# Substitutions in an antibody Fv against cytochrome c oxidase subunit 2

The starting design is an antibody Fv that sets three loops, CDR-H2, CDR-H3 and CDR-L3, against strands and loops of cytochrome c oxidase subunit 2 from Alicyclobacillus. Every structure and binding outcome here comes from computational prediction rather than measurement.

Target: MKWLWLGVAAAAGLAAGCGAASSGGNTAPPADAVKVNVEASNWKWTIDKTTFKVGQPIDFRVRATEGAHGFSIAGTNINQTVAQGQDPVDVVWKPDKPGTYTIQCDVYCGTGHGSMQTQITVTP

Starting design: VH: QVQLVQSGAEVKKPGASVKVSCKASGYTFTKYTINWVRQAPGQGLEWMGDIYTDVDYAQYDKKFQGRVTMTRDTSISTAYMELSRLRSDDTAVYYCARMVNRADLIKGLDVWGQGTTVTVSS VL: DIQMTQSPSFLSASVGDRVTITCRASQGISSYLAWYQQKPEKAPKRLIYAASSLASGVPSRFSGSGSGTEFTLTISSLQPEDFATYYCQQYFYVFLTFGQGTKLEIK

Computed backbone of the complex, before any changes:
């Protein structure tokens, strides 16, 4: 059975001047969002696209193949717990500033937790 | 104020199952894992497994894999541990205990339930 | 699969004594170690977390030290209420493990 997304339009986070973003899986992705697959394993993020433009909505489709992990983008309100055996979760983000952002685990996930990070780039 | 309150003592026959409840109050239930720890008479503490309460994902020590099921109901802030095919050496006090699930805040098992005595005898 | 070994398993001491309990991990656990006190018929109570951080409400005579594989709980001046069983516990791996316990009795 697929997740039933109830909701608040993802665009609510798109208008926030203070870096507000949707907080999780209850938001339908905008039609123009770039779809990105994100996979958590013990203890690595695998992401199929890592360069984006400022103002482009991104639909991260996040899942775990092993354990439980917290998908988090440092310096933002974005976090989403994912666990093995569960359907992927859509996490929508519209970056409002260019820069390099760290994707990290913010849920306790064991020995590789401290090194479980990767980076994405947002260009002007 | 923060507390975990467990269900009462149980007496079971070998081969039966037991389900112990752990009701949380005074905090946000989904921000903590619930861990189950047992203690046989005169023995030490033995971790059985935990459940991530926000995603309903449980992990078990290999000793209990296949006999234990941990679940939760977030609408009533309650976790459960069910142990099946009980043996006399499952006689123990069973504790629930919480640990924050945020990686930068983990500090071991900070709040414990009062314990539930399970006696398995013929 | 991290084994925690406490030493000694049993300790007899007098009020006012300085008591030291050690805990060894079979693999490095950084500082992800907690100490618990358990009195008869009571749930364990966390004393120390992060190897050396004192939990709220715990008397300052309790202290912890160590990192990696070797850890120590010290009671600087033993009080009558300190007679209990003490457990170390690693939380470096998601599969938590306890030491076998150290029973501290009055001499």
């Amino acid at each position: 059975m697929k997740w039933l997304w109830l909701g608040v339009a993802a665009a609510a986070g798109l208008a926030a001047g203070c870096g507000a973003a949707s907080s999780g899986g209850n938001t339908a992705p905008p039609a123009d969002a770039v779809k990105v697959n994100v996979e958590a394993s013990n203890w690595k993020w695998t992401i199929d696209k890592t360069t984006f433009k400022v103002g482009q909505p991104i639909d991260f489709r996040v899942r775990a193949t092993e354990g439980a992990h917290g998908f988090s983008i440092a310096g933002t309100n974005i976090n989403q717990t994912v666990a093995q055996g569960q359907d992927p979760v859509d996490v929508v983000w519209k970056p409002d500033k260019p820069g390099t952002y760290t994707i990290q685990c913010d849920v306790y996930c064991g020995t590789g937790h401290g090194s479980m990070q990767t980076q994405i780039t947002v260009t002007p | 104020q923060v507390q975990l309150v467990q269900s009462g003592a149980e007496v079971k026959k070998p081969g039966a199952s037991v389900k112990v409840s752990c009701k949380a109050s005074g905090y946000t239930f989904t921000k903590y894992t619930i861990n189950w720890v047992r203690q046989a008479p005169g023995q030490g503490l033995e971790w059985m497994g935990d459940i991530y309460t926000d995603v309903d994902y449980a992990q078990y020590d290999k000793k209990f894999q296949g006999r234990v099921t941990m679940t939760r109901d977030t609408s009533i802030s309650t976790a459960y541990m069910e142990l099946s095919r009980l043996r006399s050496d499952d006689t123990a006090v069973y504790y629930c205990a919480r640990m924050v699930n945020r990686a930068d805040l983990i500090k071991g098992l900070d709040v414990w339930g009062q314990g539930t005595t399970v006696t398995v005898s013929s | 699969d991290i084994q925690m070994t406490q030493s000694p398993s049993f300790l007899s001491a007098s009020v006012g004594d300085r008591v030291t309990i050690t805990c060894r991990a079979s693999q490095g656990i950084s500082s992800y170690l907690a100490w618990y006190q358990q009195k008869p018929e009571k749930a364990p109570k966390r004393l120390i977390y992060a190897a050396s951080s004192l939990a709220s409400g715990v008397p300052s005579r309790f202290s912890g030290s160590g990192s990696g594989t070797e850890f120590t709980l010290t009671i600087s001046s033993l009080q009558p209420e300190d007679f209990a069983t003490y457990y170390c516990q690693q939380y470096f791996y998601v599969f938590l493990t306890f030491g076998q316990g150290t029973k501290l009795e009055i001499k």

H: and L: mark the binder's heavy and light chains, and unprefixed residues belong to the target. Numbering is sequential along each chain.

CDR-H2 lies over Ala68 and the stretch from Thr81 to Gln86, while CDR-H3 and CDR-L3 meet around the target loop bearing Tyr108. Each round modifies the parent, meaning the best design so far.

## Round 1: H: aspartate 54 to leucine, L: leucine 96 to phenylalanine

Problem: What follows from leucine at H:54 in CDR-H2 and phenylalanine at L:96 in CDR-L3?

Solution: Predicted affinity is about the same, and the parent stays. H:Asp54 hydrogen-bonds to Thr81, which leucine only grazes. The pose shifts, L:Phe96 gains a contact with Tyr108, and L:Val94 leaves Cys109. These changes may cancel out.

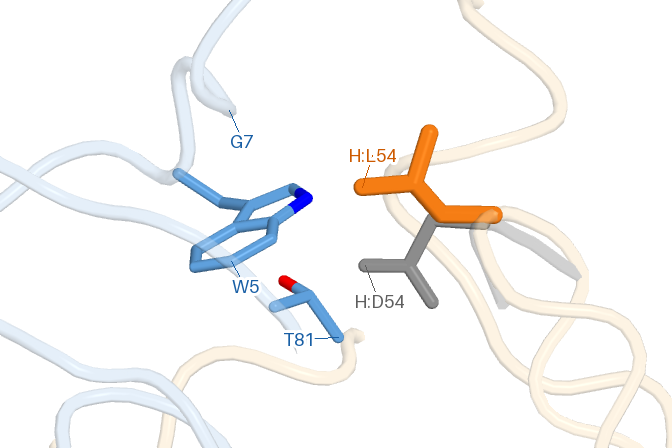
H: aspartate 54 to leucine near Thr81, with the old binder laid onto the new pose (old side chain gray, new orange, target residues blue). Dashes in these pictures mark polar contacts in a single prediction; the text goes by what most predictions agree on, which may be fewer bonds.

## Round 2: H: tyrosine 57 to threonine

Problem: How does a small polar residue compare with this CDR-H2 ring?

Solution: Computed binding goes down. H:Tyr57 rests against Gly67, Ala68, Ala83 and Gln84 and hydrogen-bonds to Gln84. Threonine is probably too short to span that patch, and the variant cannot be placed reliably.

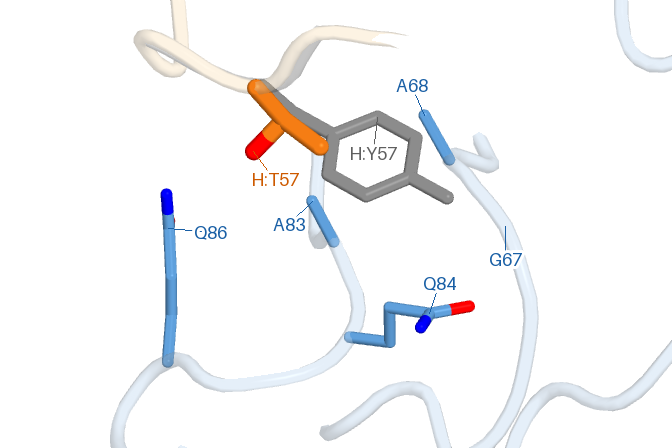
H: tyrosine 57 to threonine, overlaid on the parent's pose beside Ala68, Ala83 and Gln84.

## Round 3: H: tyrosine 57 to valine, H: asparagine 101 to tyrosine

Problem: What if CDR-H2 gives up a tyrosine while CDR-H3 acquires one?

Solution: The predicted effect is negative, and the binding geometry is uncertain. H:Asn101 only skims Asp106, Val107 and Tyr108 in the parent. Losing the H:Tyr57 ring could explain the result, although the substitutions are not separated.

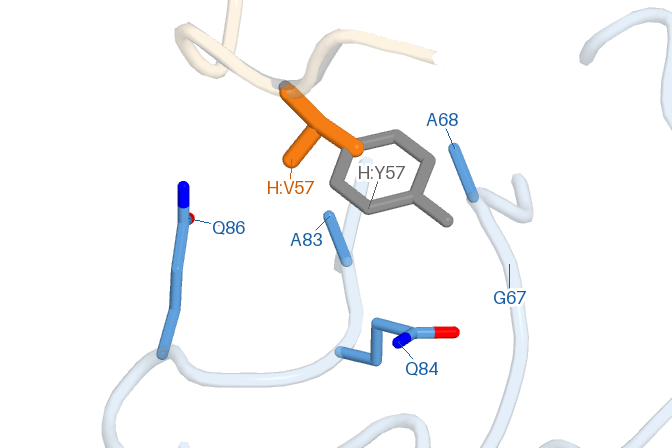
H: tyrosine 57 to valine, overlaid on the parent's pose beside Ala68, Ala83 and Gln84.

## Round 4: H: aspartate 54 to methionine

Problem: What does a flexible, uncharged side chain do at H:54?

Solution: Computed binding is essentially unchanged, so the parent is kept. Methionine gives up the hydrogen bond and most of the contact with Thr81, suggesting that this bond is dispensable.

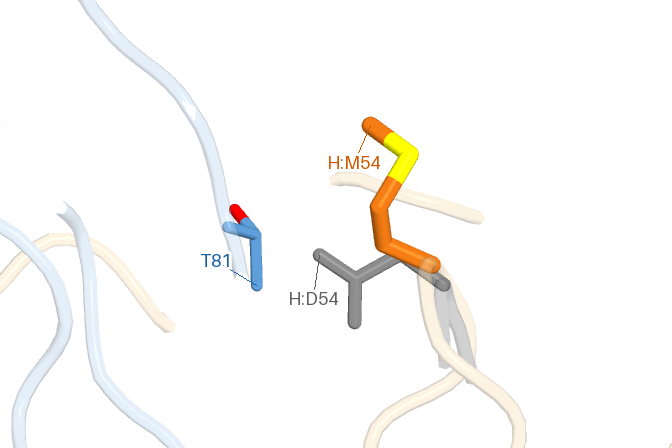
H: aspartate 54 to methionine beside Thr81.

## Round 5: H: asparagine 101 to valine, L: tyrosine 91 to arginine

Problem: How do valine in CDR-H3 and arginine in CDR-L3 fare together?

Solution: They bring a predicted gain and form the new parent. H:Val101 packs against Val107, a hydrophobic pairing that plausibly suits this spot better than a polar amide. L:Arg91 keeps the backbone hydrogen bond to Tyr108 and adds packing there.

Nearby, H:Arg102 meets Val107 and L:Tyr32 meets Tyr108. H:Val55 loses Ala83, while H:Ala103 loses His113 and its backbone bond to Asp106. Neither substitution can be credited alone.

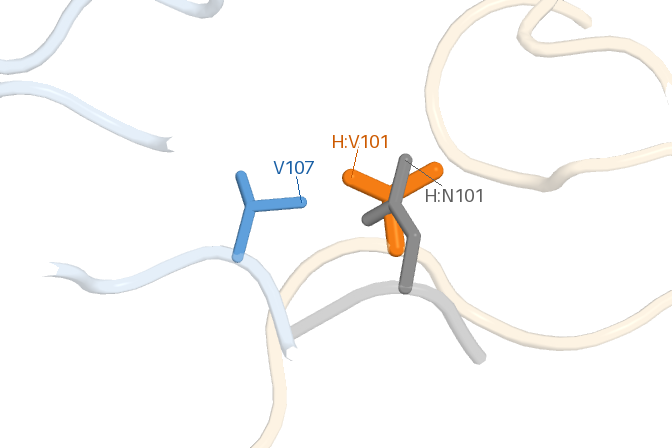
H: asparagine 101 to valine beside Val107.

## Round 6: H: aspartate 54 to phenylalanine, L: arginine 91 to valine

Problem: What happens when these charged residues both become hydrophobic?

Solution: Predicted affinity is far lower, and no dependable pose emerges. The pair removes side chains that engage Thr81 and Tyr108. A rigid ring may fit poorly at H:54, but valine could also contribute.

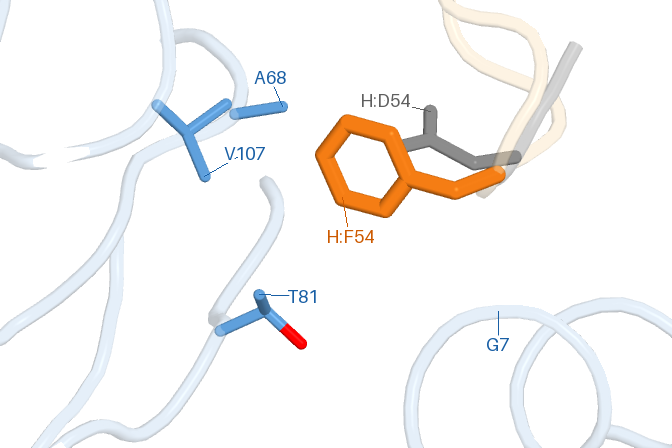
H: aspartate 54 to phenylalanine with Ala68, Thr81 and Val107.

## Round 7: H: aspartate 54 to tyrosine, H: arginine 102 to histidine

Problem: How does the heavy chain respond to rings at H:54 and H:102?

Solution: The predicted loss is large, leaving the placement unresolved. In the parent's CDR-H3, H:Arg102 forms a salt bridge with Asp106, hydrogen-bonds to Thr81 and leans on Val107. Histidine, shorter and mostly neutral, is unlikely to do all this, though H:Tyr54 may share responsibility.

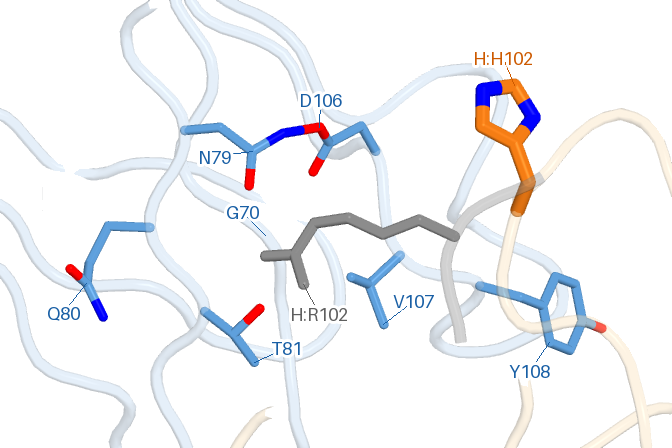
H: arginine 102 to histidine with Asn79, Thr81, Asp106 and Val107.

## Round 8: H: tyrosine 57 to isoleucine

Problem: What is the effect of a branched hydrophobic residue at H:57?

Solution: Computed binding goes down sharply, with no trustworthy pose. Together with the threonine and valine results, this suggests that the patch around Ala68 and Gln84 needs tyrosine's flat ring, its hydroxyl, or both.

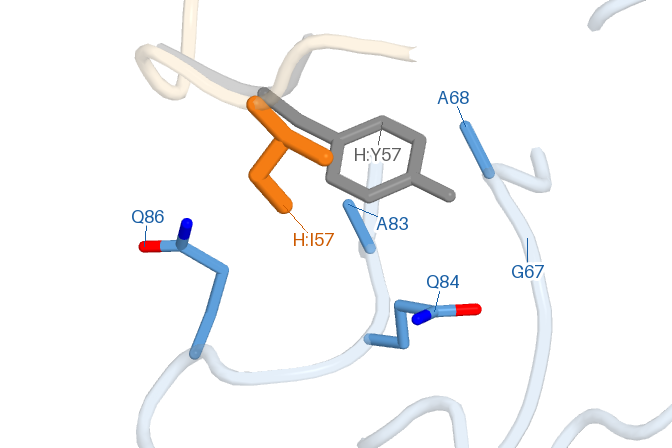
H: tyrosine 57 to isoleucine, overlaid on the parent's pose beside Ala68, Ala83 and Gln84.

## Round 9: H: isoleucine 106 to proline

Problem: What does proline do at this CDR-H3 position?

Solution: Predicted affinity is higher, and H:Pro106 is carried forward. Both residues lie against Tyr108, but with proline H:Ala103 regains its backbone hydrogen bond to the target's Asp106. Proline restricts the backbone and may steady the loop in a suitable shape. The gain comes even though H:Tyr52 loses its packing with Val107 and L:Arg91 its hold on Tyr108.

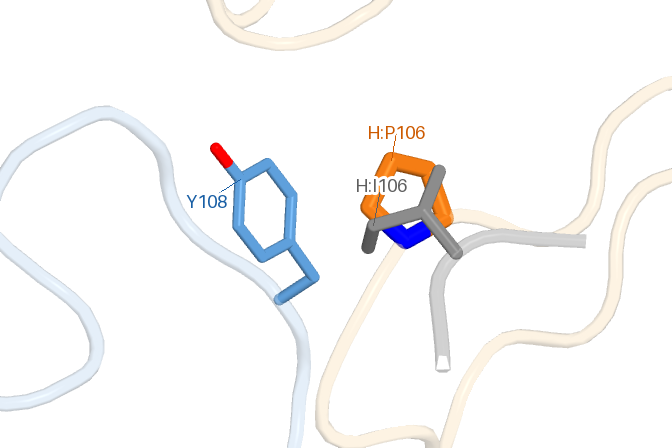
H: isoleucine 106 to proline beside Tyr108, with the old binder laid onto the new pose.

## Round 10: H: aspartate 54 to phenylalanine

Problem: How does phenylalanine at H:54 behave on its own?

Solution: Its predicted effect is negative. The Thr81 hydrogen bond disappears, and the ring merely brushes Gln80 and Thr81. Since leucine and methionine shed that bond without evident cost, aromatic bulk is the likelier cause.

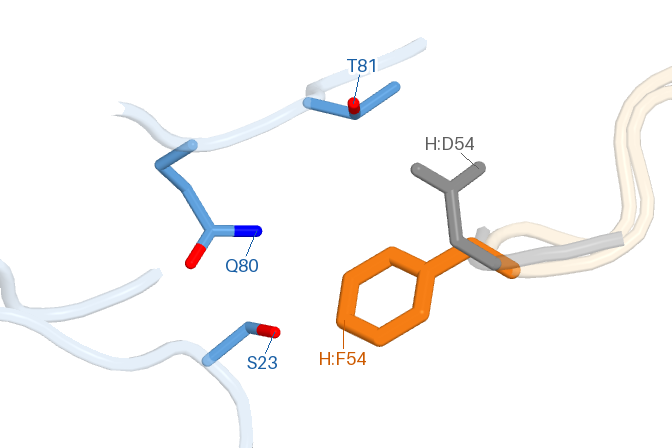
H: aspartate 54 to phenylalanine beside Gln80 and Thr81.

## Round 11: H: proline 106 to isoleucine, L: valine 94 to tryptophan

Problem: What comes of restoring isoleucine while enlarging L:94 in CDR-L3?

Solution: The result is a large predicted loss. H:Ile106 still meets Tyr108 and H:Tyr52 regains Val107, but the H:Ala103 backbone bond breaks again. L:Val94 lightly touches Cys109 and Gly110, whereas tryptophan finds no lasting contact. Undoing round 9 probably explains part of the drop.

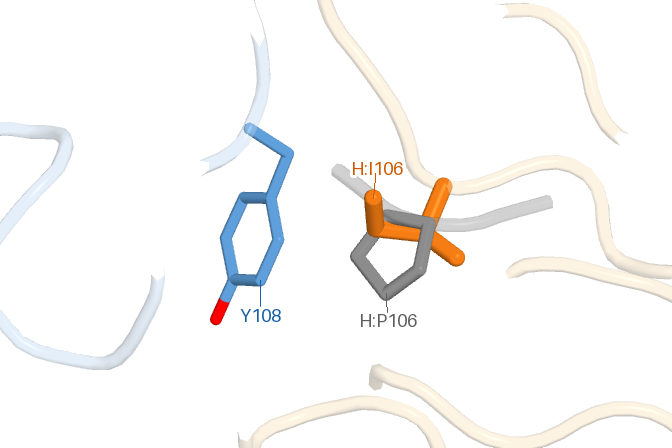
H: proline 106 to isoleucine beside Tyr108.

## Round 12: H: proline 106 to phenylalanine, L: tyrosine 93 to arginine

Problem: How does an aromatic H:106 combine with a positive charge in CDR-L3?

Solution: Predicted affinity is much lower, and the complex has no well-defined arrangement. In the parent, H:Pro106 sits against Tyr108 and L:Tyr93 against Thr111. Disturbing either contact, or freeing the CDR-H3 backbone, could be responsible.

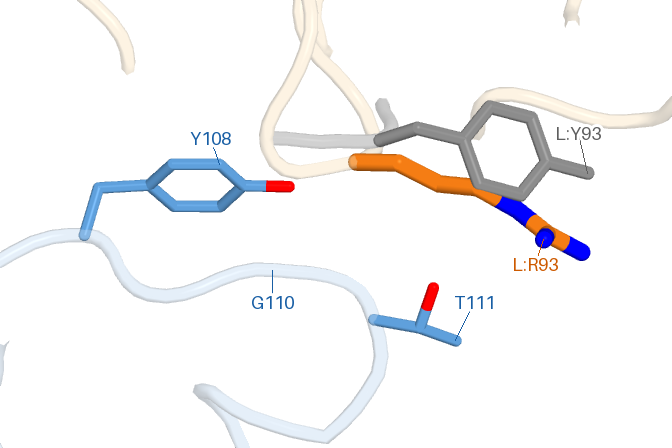
L: tyrosine 93 to arginine with Tyr108, Gly110 and Thr111.

## Round 13: H: alanine 103 to valine, H: proline 106 to serine

Problem: What do valine and serine do together within CDR-H3?

Solution: Computed binding goes down steeply. H:Val103 keeps the backbone bond with Asp106, but H:Ser106 loses touch with Tyr108. That bond alone therefore seems insufficient, and packing at H:106 probably matters, although valine's bulk may also cost something.

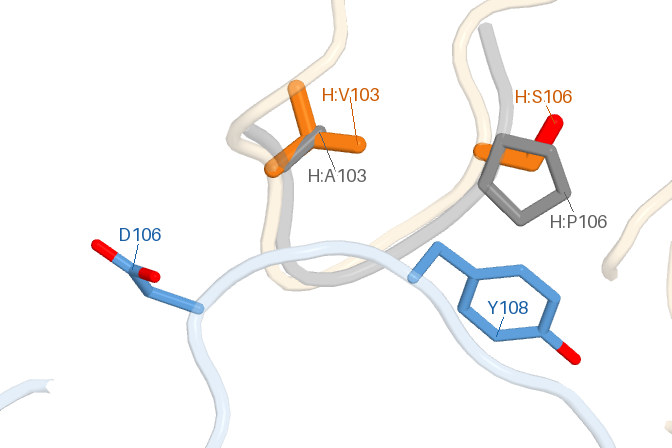
H: alanine 103 to valine and H: proline 106 to serine with the target's Asp106 and Tyr108.

## Round 14: L: arginine 91 to tyrosine, L: tyrosine 93 to aspartate

Problem: What if L:91 returns to tyrosine and L:93 becomes acidic?

Solution: The predicted effect is positive, and both substitutions are kept. Their own contacts do not explain it: L:91 stays marginal at Tyr108, and L:Asp93 touches Thr111 less than tyrosine does.

The pose shifts, however. H:Tyr52 regains Val107, and both its side chain and the H:Val101 backbone hydrogen-bond to the Tyr108 backbone. These bonds may outweigh the packing that H:Val101 loses at Val107 and H:Arg102 loses at Asn79 and Asp106.

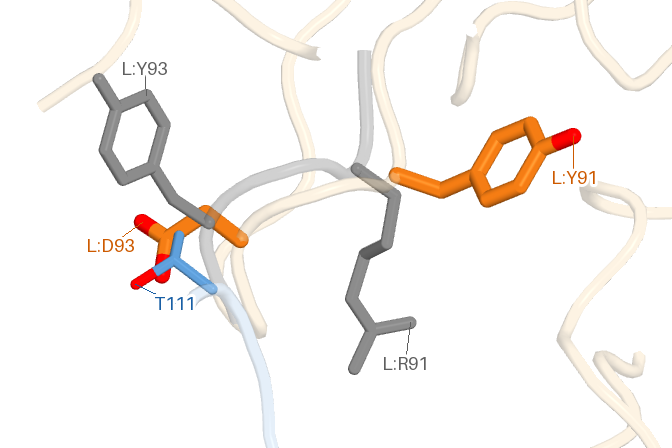
L: arginine 91 to tyrosine and L: tyrosine 93 to aspartate with Thr111, the old binder laid onto the new pose.

## What this target wants from a binder

The best design comes from round 14. It differs from the start by H:Val101, H:Pro106 and L:Asp93, and its predicted affinity is far higher, with a confidently modelled interface.

Final design: VH: QVQLVQSGAEVKKPGASVKVSCKASGYTFTKYTINWVRQAPGQGLEWMGDIYTDVDYAQYDKKFQGRVTMTRDTSISTAYMELSRLRSDDTAVYYCARMVVRADLPKGLDVWGQGTTVTVSS VL: DIQMTQSPSFLSASVGDRVTITCRASQGISSYLAWYQQKPEKAPKRLIYAASSLASGVPSRFSGSGSGTEFTLTISSLQPEDFATYYCQQYFDVFLTFGQGTKLEIK

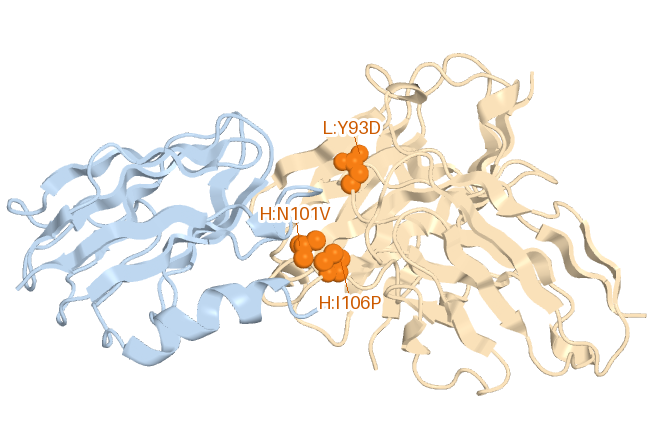
The final complex, with the target pale blue, the binder pale orange and side chains that differ from the start as orange spheres.

The predictions favor a binder that covers the patch around Ala68 and Gln84 with tyrosine at H:57, flanked by H:Tyr52 and H:Val55. They also favor surrounding Tyr108 with proline at H:106, L:Tyr32, and hydrogen bonds from H:Tyr52 and the backbones of H:Val101 and L:Phe92. The target's Asp106 pairs with the long, positive H:Arg102 and the backbone of the small H:Ala103. Valine at H:101, arginine at H:102, alanine at H:103 and aspartate at L:93 look preferable, though each is tested only alongside another substitution.

H:54 accepts aspartate, leucine or methionine. The predictions disfavor aromatic rings there, branched replacements for H:Tyr57, and giving up H:Pro106. Tryptophan at L:94 and arginine at L:93 are also suspect, but appear only in variants lacking that proline.